User: The target is an addiction module component: MSDELVAELEQIQAAYKAAVEAWIVAIKEEEALVSTAPKSIEDIDKWEDAHFREDDARNKVIELKQQYEDGLREKFFNF
The starting design is an antibody Fv: VH: QVQLQESGPGLVKPSQTLSLTCSFSGFSLSADYSRLGWIRQPSGKGLEWLAHIGLFGSKDYNPSLKSRLTISKDTSKNQVSLKITSVTAADTAVYFCAHRKAGRHYFDYWGQGTLVTVSS VL: DIQMTQSTSSLSASVGDRVTITCRASQSVLKFLNWYQQKPGKAVKLLIYYNNRLQSGVPSRFSGSGSGTDYTLTISSLQQEDFATYFCQQTLDDPTTFGQGTKLEIK

This is the structural model for those sequences.
Amino acid sequence: MSDELVAELEQIQAAYKAAVEAWIVAIKEEEALVSTAPKSIEDIDKWEDAHFREDDARNKVIELKQQYEDGLREKFFNF
Amino acid sequence: QVQLQESGPGLVKPSQTLSLTCSFSGFSLSADYSRLGWIRQPSGKGLEWLAHIGLFGSKDYNPSLKSRLTISKDTSKNQVSLKITSVTAADTAVYFCAHRKAGRHYFDYWGQGTLVTVSS
Amino acid sequence: DIQMTQSTSSLSASVGDRVTITCRASQSVLKFLNWYQQKPGKAVKLLIYYNNRLQSGVPSRFSGSGSGTDYTLTISSLQQEDFATYFCQQTLDDPTTFGQGTKLEIK
């Protein structure tokens, strides 16, 4: 039981780190597109897609953070 | 009220191109960052995600099928279309149109599906 | 790609029974796991998202649980309208993938 919890916590931590890195990339992509005036419908589509990807990445980080915090509470405070 | 309705040819011969259309209504596309996608189900088998299109035009494809897939939209008709080239019997399936919102990692609305059979 | 396996393709039960349907992932999906209900000729319906969150309008007799690679959908008291096929879906890694389905037949 506790060995399984420790292994799960390590997996969540690794996934959280990867999700944060992906979120940073998505933020930078959206920020770069917002800083230029759109010249075509394709430019608008790129910006809207970047926002969609940023929102998806952000919500994955939030969910993984919640899972990690819950796992830590179980390990150290719930017997 | 959100509605999605698939339409397709029913029967397609091998090596031809399969064309599908999803007509949608009942939601605002301009306020939401949404995608409409295609998911298929061969008889007695699981679901397979094929492609998404953002309602502002961005496209994603299942990498295993990407070379045969084209997704497009027609905003004047509230339609999303999928084409699959060079079909074989393996492409026989029920084809579903499905919706998801940005930040939501699930498909909240689906159409009823349309059966496509690939047969000589 | 993460493979999702529902090892039971068909399951029979009676009205009032507690039913569990299982789904196994080829690697941990960290509770990024959804459940859907499919009835013939009907639109697929989302039941459970993110492992254990009940979609609005879904009866409370449906629940999800699990962690790591092993997940379950539970129907606490089976009703006649619950005859359907049930699919799991992982959304941790792209491409998103689904199980083969478990058909629930009511005796």
How does it sit on the target?

Model: Every structure and outcome here comes from computational prediction, with nothing measured in a lab. Numbering is sequential along each chain. Antibody residues are marked heavy or light, and unmarked ones are the target's.

The antibody lies along a helical, largely acidic surface. Heavy Y33, R35 and A102 gather around F52, while heavy F56 and S58 cover D45, E48 and D49. Heavy R100, G103 and H105 converge on D56. Further along, light F32 rests against K60, E63 and L64, light R53 pairs with E63, and light L30 reaches Q11 and I12.

User: What happens with heavy A102->M and light R53->N?

Model: The mutant ranks lower than the start, which remains the working design. Heavy A102, in CDR-H3, fits against F52 and D55, and light R53, in CDR-L2, forms a salt bridge with E63. Methionine may be too long, and asparagine has no charge to offer, but the mutant cannot be placed reliably enough to tell.

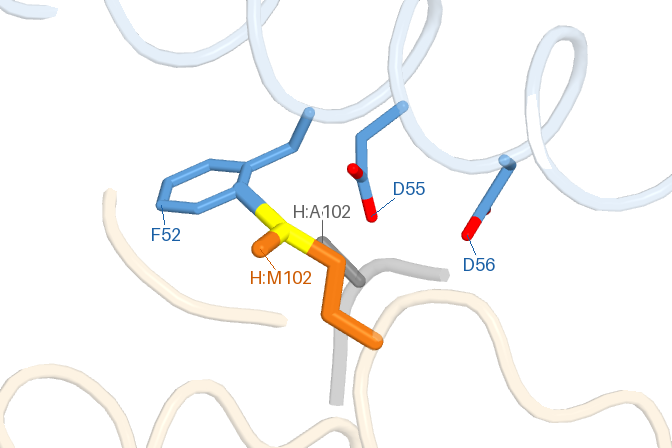
Heavy A102->M is shown with the old side chain gray, the new one orange, and target F52, D55 and D56 blue. Here and below, any dashes link polar atoms that lie close in one sampled model; the text follows the consensus of the predictions, so the two can differ.

User: And heavy Y33->N with heavy D60->W?

Model: Predicted affinity is lower. Heavy Y33, in CDR-H1, covers E48, H51 and F52, whereas heavy D60, in CDR-H2, only grazes target R53. The new arrangement is uncertain, though a small polar asparagine plausibly makes a poor partner for the target's rings.

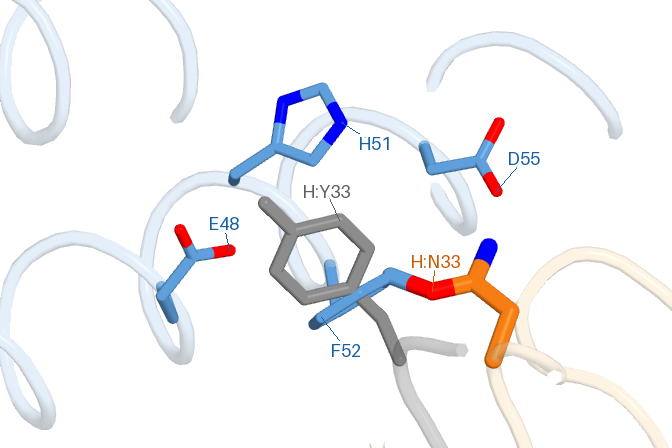
Heavy Y33->N appears beside target E48, H51, F52 and D55.

User: What about heavy Y33->L with light Y50->L?

Model: This mutant ranks higher and becomes the working design. Heavy L33 keeps the tyrosine's contacts with E48, H51 and F52. In CDR-L2, light L50 settles against E63, which the tyrosine hardly reaches. Compact nonpolar side chains may fit these spots more easily, although neither edit can be credited alone.

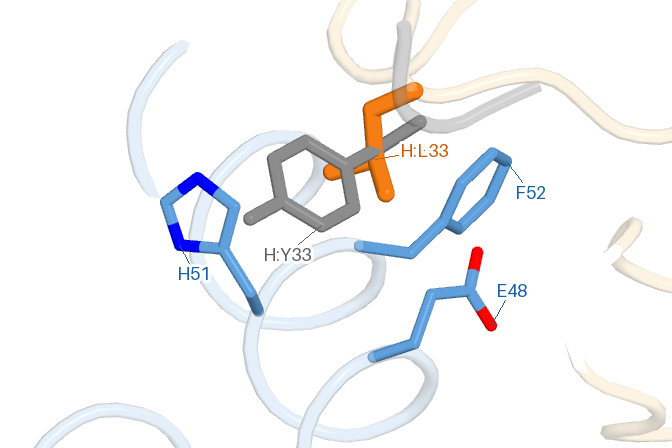
Heavy Y33->L is drawn with target E48, H51 and F52.

User: How do heavy R35->S and heavy S58->G fare?

Model: They rank far lower. In the working design, heavy R35 of CDR-H1 forms salt bridges with E48 and D49 and leans on F52, while heavy S58 of CDR-H2 hydrogen-bonds to E48. No dependable pose emerges, but removing a positive charge and a hydroxyl probably weakens the hold on this acidic patch.

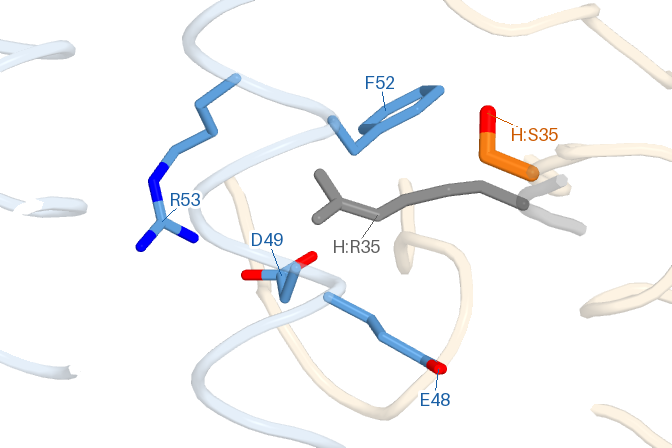
Target E48, D49, F52 and R53 accompany heavy R35->S.

User: Suppose the edits are heavy S58->N and light F32->L.

Model: Then predicted affinity is lower. Heavy N58 touches D49 and F52 but lacks serine's hydrogen bond to E48. In CDR-L1, light L32 keeps E63 and L64 and gives up K60. The antibody shifts, heavy R35 trades D49 for D56, and light R53 gains a salt bridge to D70, apparently without making up the loss.

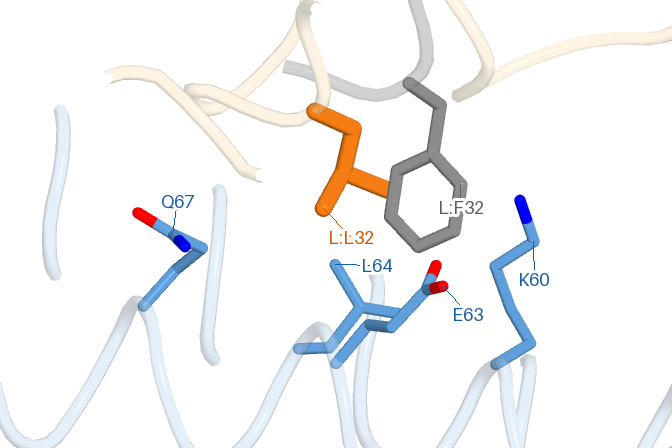
Light F32->L is shown near target K60, E63, L64 and Q67.

User: What do heavy K101->R and heavy H105->W do?

Model: Predicted affinity is higher, so both CDR-H3 edits join the working design. Heavy W105 gives up histidine's hydrogen bond to the D56 backbone but spreads across D56, N59 and K60. Heavy R101, like the lysine before it, only brushes the target. The broader ring seems the likelier cause, though the edits are not separated.

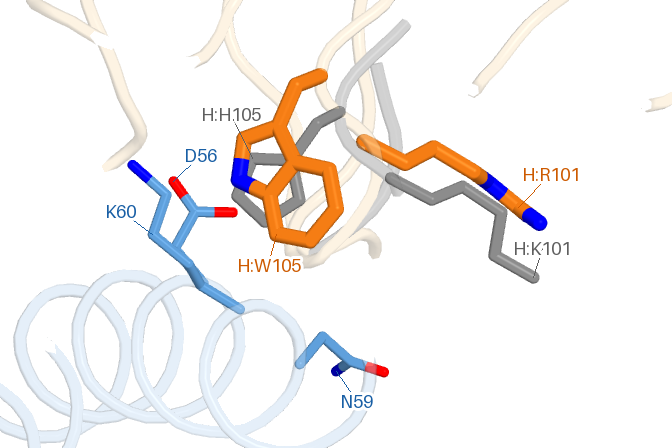
Heavy H105->W and heavy K101->R appear with target D56, N59 and K60.

User: How about light L30->F with light R53->K?

Model: The ranking is about the same, and neither edit is kept. Light F30, in CDR-L1, adds A15 and L64 to leucine's contacts with Q11 and I12. Light K53, though still positive, loses the salt bridge to E63. The gain and the loss may cancel.

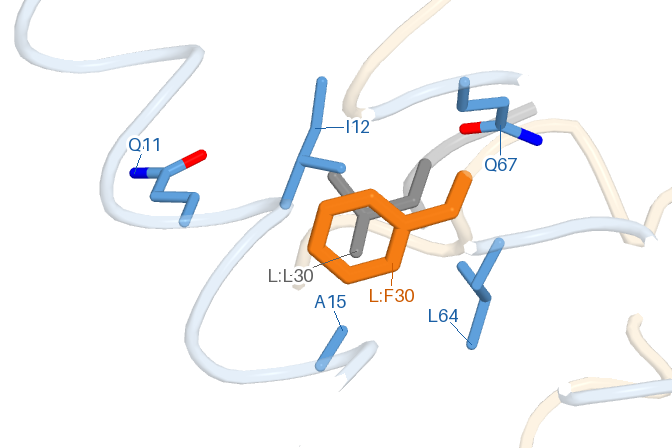
Light L30->F is drawn among target Q11, I12, A15, L64 and Q67.

User: And heavy S34->Y with heavy W105->D?

Model: That mutant ranks far lower. Heavy S34, in CDR-H1, scarcely meets F52, and tyrosine there finds no lasting partner. Heavy D105 only skims K60, leaving little of tryptophan's coverage. It also brings a negative charge near D56, which probably repels it.

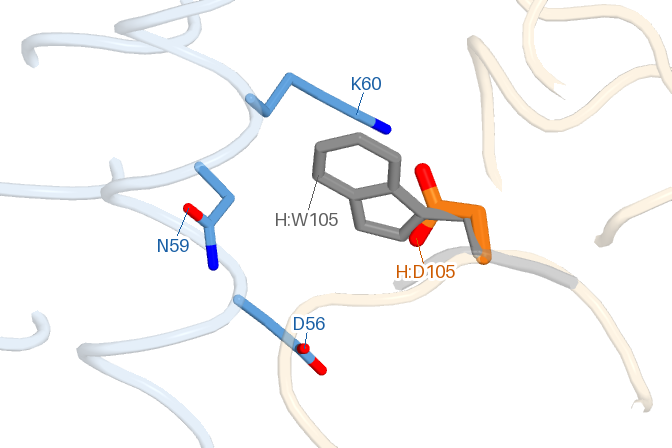
Heavy W105->D is shown beside target D56, N59 and K60.

User: What comes of heavy G103->Q and light L50->I?

Model: Predicted affinity is much lower. Heavy G103, in CDR-H3, hydrogen-bonds to D56 through its backbone. Glutamine lies against D55 instead, and neighbouring heavy A102 loses its own D55 contact. Since light I50 still meets E63, the likelier trouble is that a side chain in place of glycine disturbs the loop's close approach.

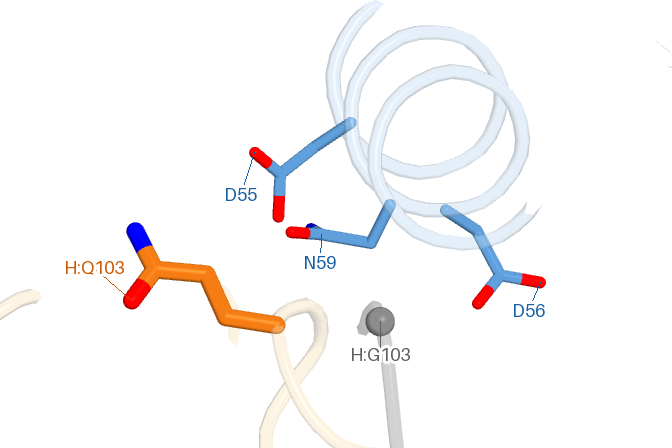
Target D55, D56 and N59 are drawn with heavy G103->Q.

User: What about heavy L55->F and heavy W105->F?

Model: The pair ranks higher and is carried into the working design. Heavy F105 covers D56, N59 and K60 as tryptophan does, so the smaller ring appears sufficient. In CDR-H2, heavy L55 has no stable contact, but heavy F55 makes a backbone hydrogen bond to E48, as do heavy F56 and S58. Contacts with target D45, D49 and R53 are lost along that loop, suggesting that it resettles around E48. Either edit could drive the gain.

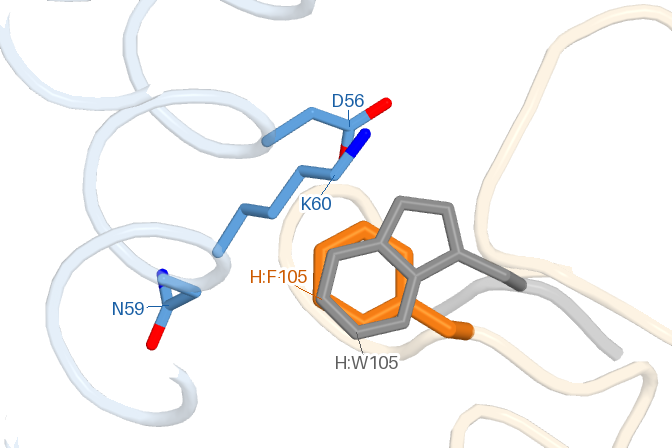
Heavy W105->F appears next to target D56, N59 and K60.

User: How does heavy S58->H with heavy G103->R compare?

Model: It ranks far lower. Heavy S58 holds E48 through both backbone and hydroxyl, and heavy G103 bonds to D56. The mutant has no trustworthy placement, but bulk at these close approaches may outweigh any attraction between arginine and the acidic surface.

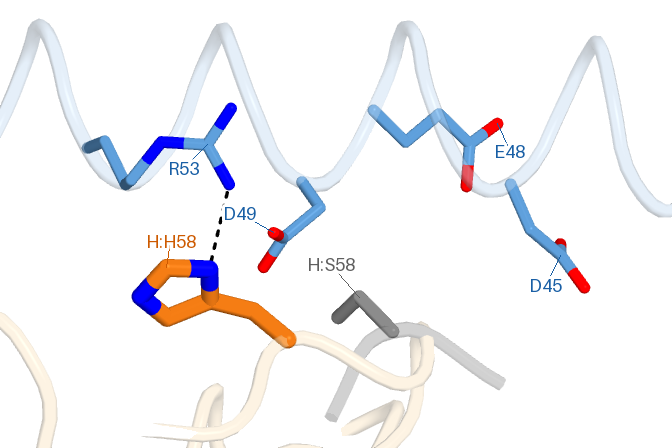
Heavy S58->H is shown with target D45, E48, D49 and R53.

User: And heavy F105->T with light L50->Y?

Model: Much lower predicted affinity results. The edits remove the ring lying across D56, N59 and K60 and the leucine against E63. Threonine is probably too short to span that patch, though the new contacts cannot be read with confidence.

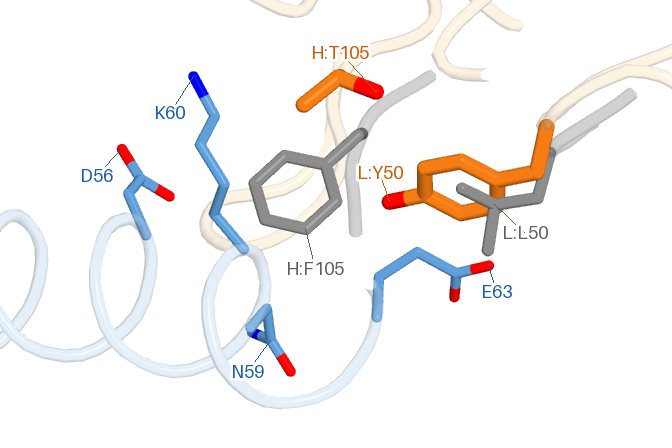
Heavy F105->T and light L50->Y are drawn with target D56, N59, K60 and E63.

User: What if the edits are heavy R35->K and heavy G103->K?

Model: The mutant ranks far lower. Heavy R35 pairs with D49 and rests on F52. Lysine keeps the charge but lacks arginine's flat guanidinium group, while the other edit replaces the glycine bonded to D56. With no reliable pose, either could be responsible.

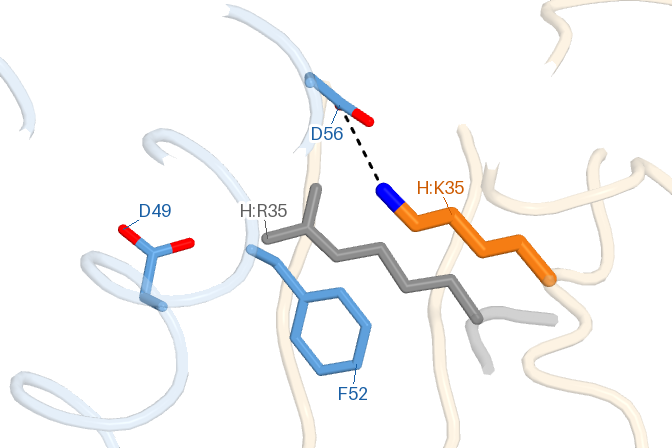
Heavy R35->K appears near target D49, F52 and D56.

User: How do heavy R35->W and light L92->D come out?

Model: Their predicted affinity is far lower. Heavy W35 still meets F52 but cannot form the salt bridge to D49, and heavy F55 loses its bond to E48. In CDR-L3, light D92 keeps leucine's backbone hydrogen bond to K60 and adds a salt bridge. That new pairing seems too little to offset the heavy-chain disruption.

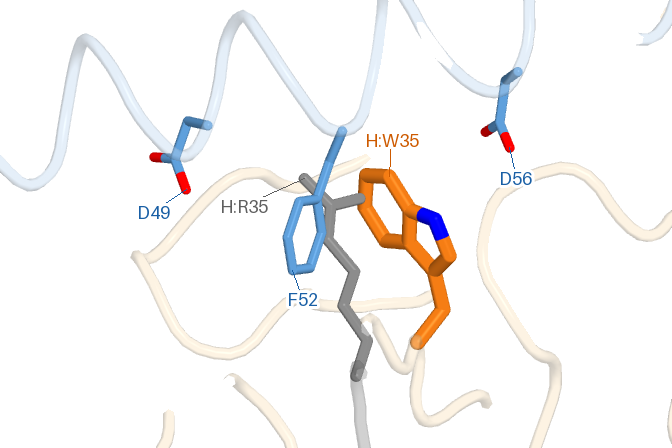
Target D49, F52 and D56 are shown around heavy R35->W.

User: What happens with heavy F56->K and heavy G57->L?

Model: These CDR-H2 edits rank much lower. Heavy F56 lies against I44, W47 and E48, whereas lysine meets only D45. Heavy L57 loses glycine's backbone bond to E48 and merely grazes E42, D45 and K46. Heavy F55 and S58 also release E48, suggesting that the loop's hydrogen bonds depend on its overall shape.

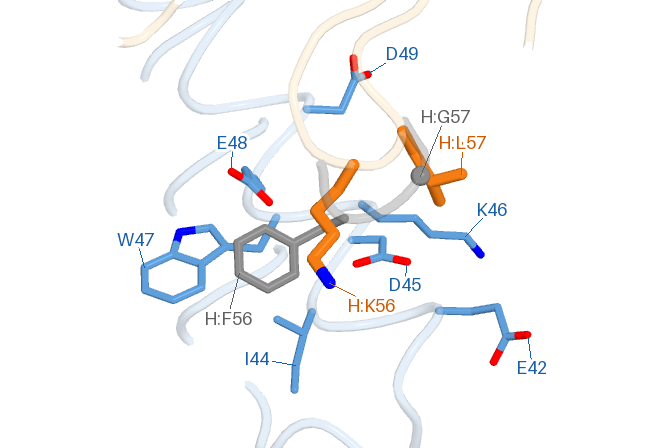
Heavy F56->K and heavy G57->L appear with target E42, I44, D45, K46, W47, E48 and D49.

User: And heavy S34->K with heavy F56->R?

Model: Predicted affinity is lower. Heavy R56 retains I44 and the backbone bond to E48 but loses W47, which probably favors an aromatic partner. Heavy K34 lacks even serine's faint contact with F52, and adjacent heavy L33 comes away from F52 too.

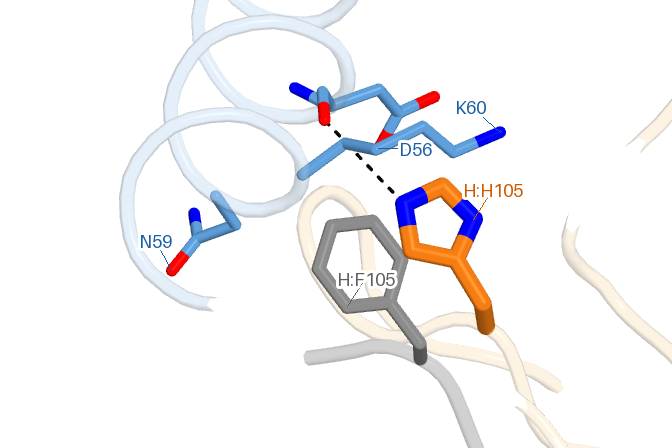
Heavy F56->R is drawn beside target I44, D45, W47 and E48.

User: What about heavy L33->Y with heavy F105->H?

Model: Restoring these starting residues ranks far lower. Heavy L33 spans H51, F52 and D55, but tyrosine now meets only F52. Heavy H105 regains its hydrogen bond to the D56 backbone while losing N59 and K60. Broad packing appears to matter more here than that bond.

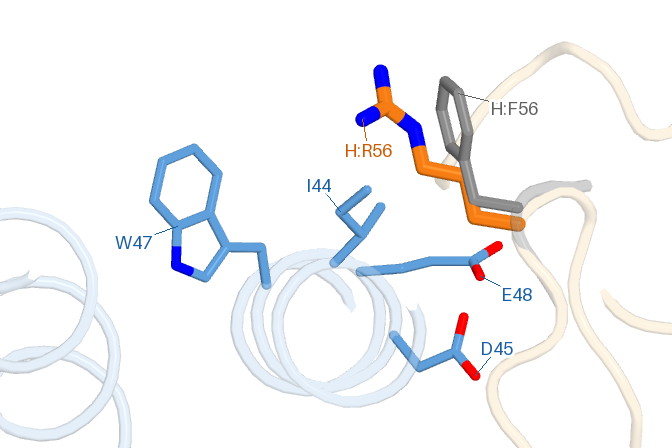
Heavy F105->H is shown with target D56, N59 and K60.

User: How does heavy F105->H do alongside light L50->Y?

Model: Its predicted affinity is much lower. Heavy H105 bonds to the D56 backbone and touches N59 but lacks phenylalanine's contact with K60. Light Y50 keeps E63 and adds a hydrogen bond to N59. Meanwhile heavy F55, F56 and S58 lose their backbone bonds to E48, so the local gains may come at the expense of the fit at CDR-H2.

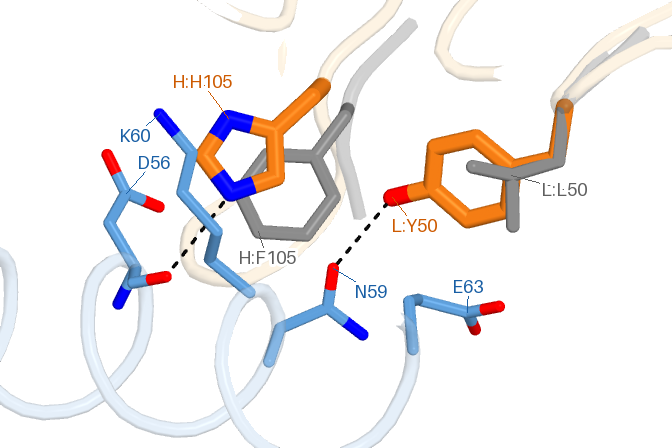
Heavy F105->H and light L50->Y appear beside target D56, N59, K60 and E63.

User: Which design is best overall?

Model: The working design, with heavy Y33->L, heavy L55->F, heavy K101->R, heavy H105->F and light Y50->L, ranks far higher than the start, with moderate confidence in its predicted interface. Its sequence is: VH: QVQLQESGPGLVKPSQTLSLTCSFSGFSLSADLSRLGWIRQPSGKGLEWLAHIGFFGSKDYNPSLKSRLTISKDTSKNQVSLKITSVTAADTAVYFCAHRRAGRFYFDYWGQGTLVTVSS VL: DIQMTQSTSSLSASVGDRVTITCRASQSVLKFLNWYQQKPGKAVKLLIYLNNRLQSGVPSRFSGSGSGTDYTLTISSLQQEDFATYFCQQTLDDPTTFGQGTKLEIK

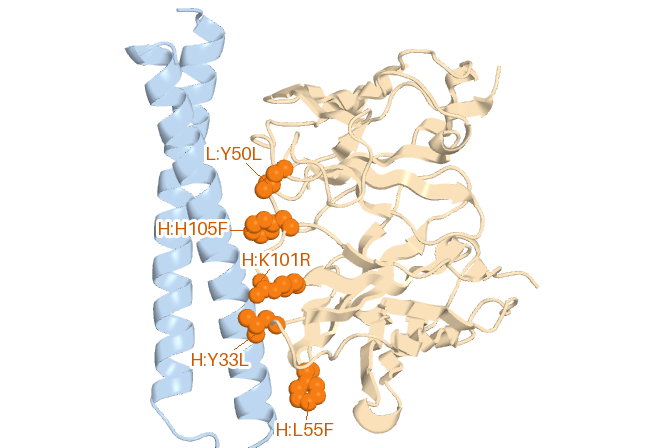
The whole complex shows the target in pale blue and the antibody in pale orange, with side chains that differ from the start as orange spheres.

User: What does this target want from a binder?

Model: The predictions favor nonpolar packing along the helices, combined with well-placed partners for the acids. That means phenylalanine or tryptophan at heavy 105 across D56, N59 and K60, and phenylalanine at heavy 56 against I44 and W47 and at light 32 against K60, E63 and L64. Leucine suits heavy 33, beside H51 and F52, and light 50, beside E63. Heavy R35, heavy R100 and light R53 pair with D49, D56 and E63 respectively. Small residues appear to let the backbone come close, with heavy G57 and S58 at E48 and heavy G103 at D56.

The predictions disfavor enlarging those small residues, replacing heavy R35, or putting a small polar or acidic side chain at heavy 105. Positive charge at heavy 56 or 103 also accompanies lower rankings, despite the acidic surface. Because every mutant carries paired edits, each single-position preference remains an inference.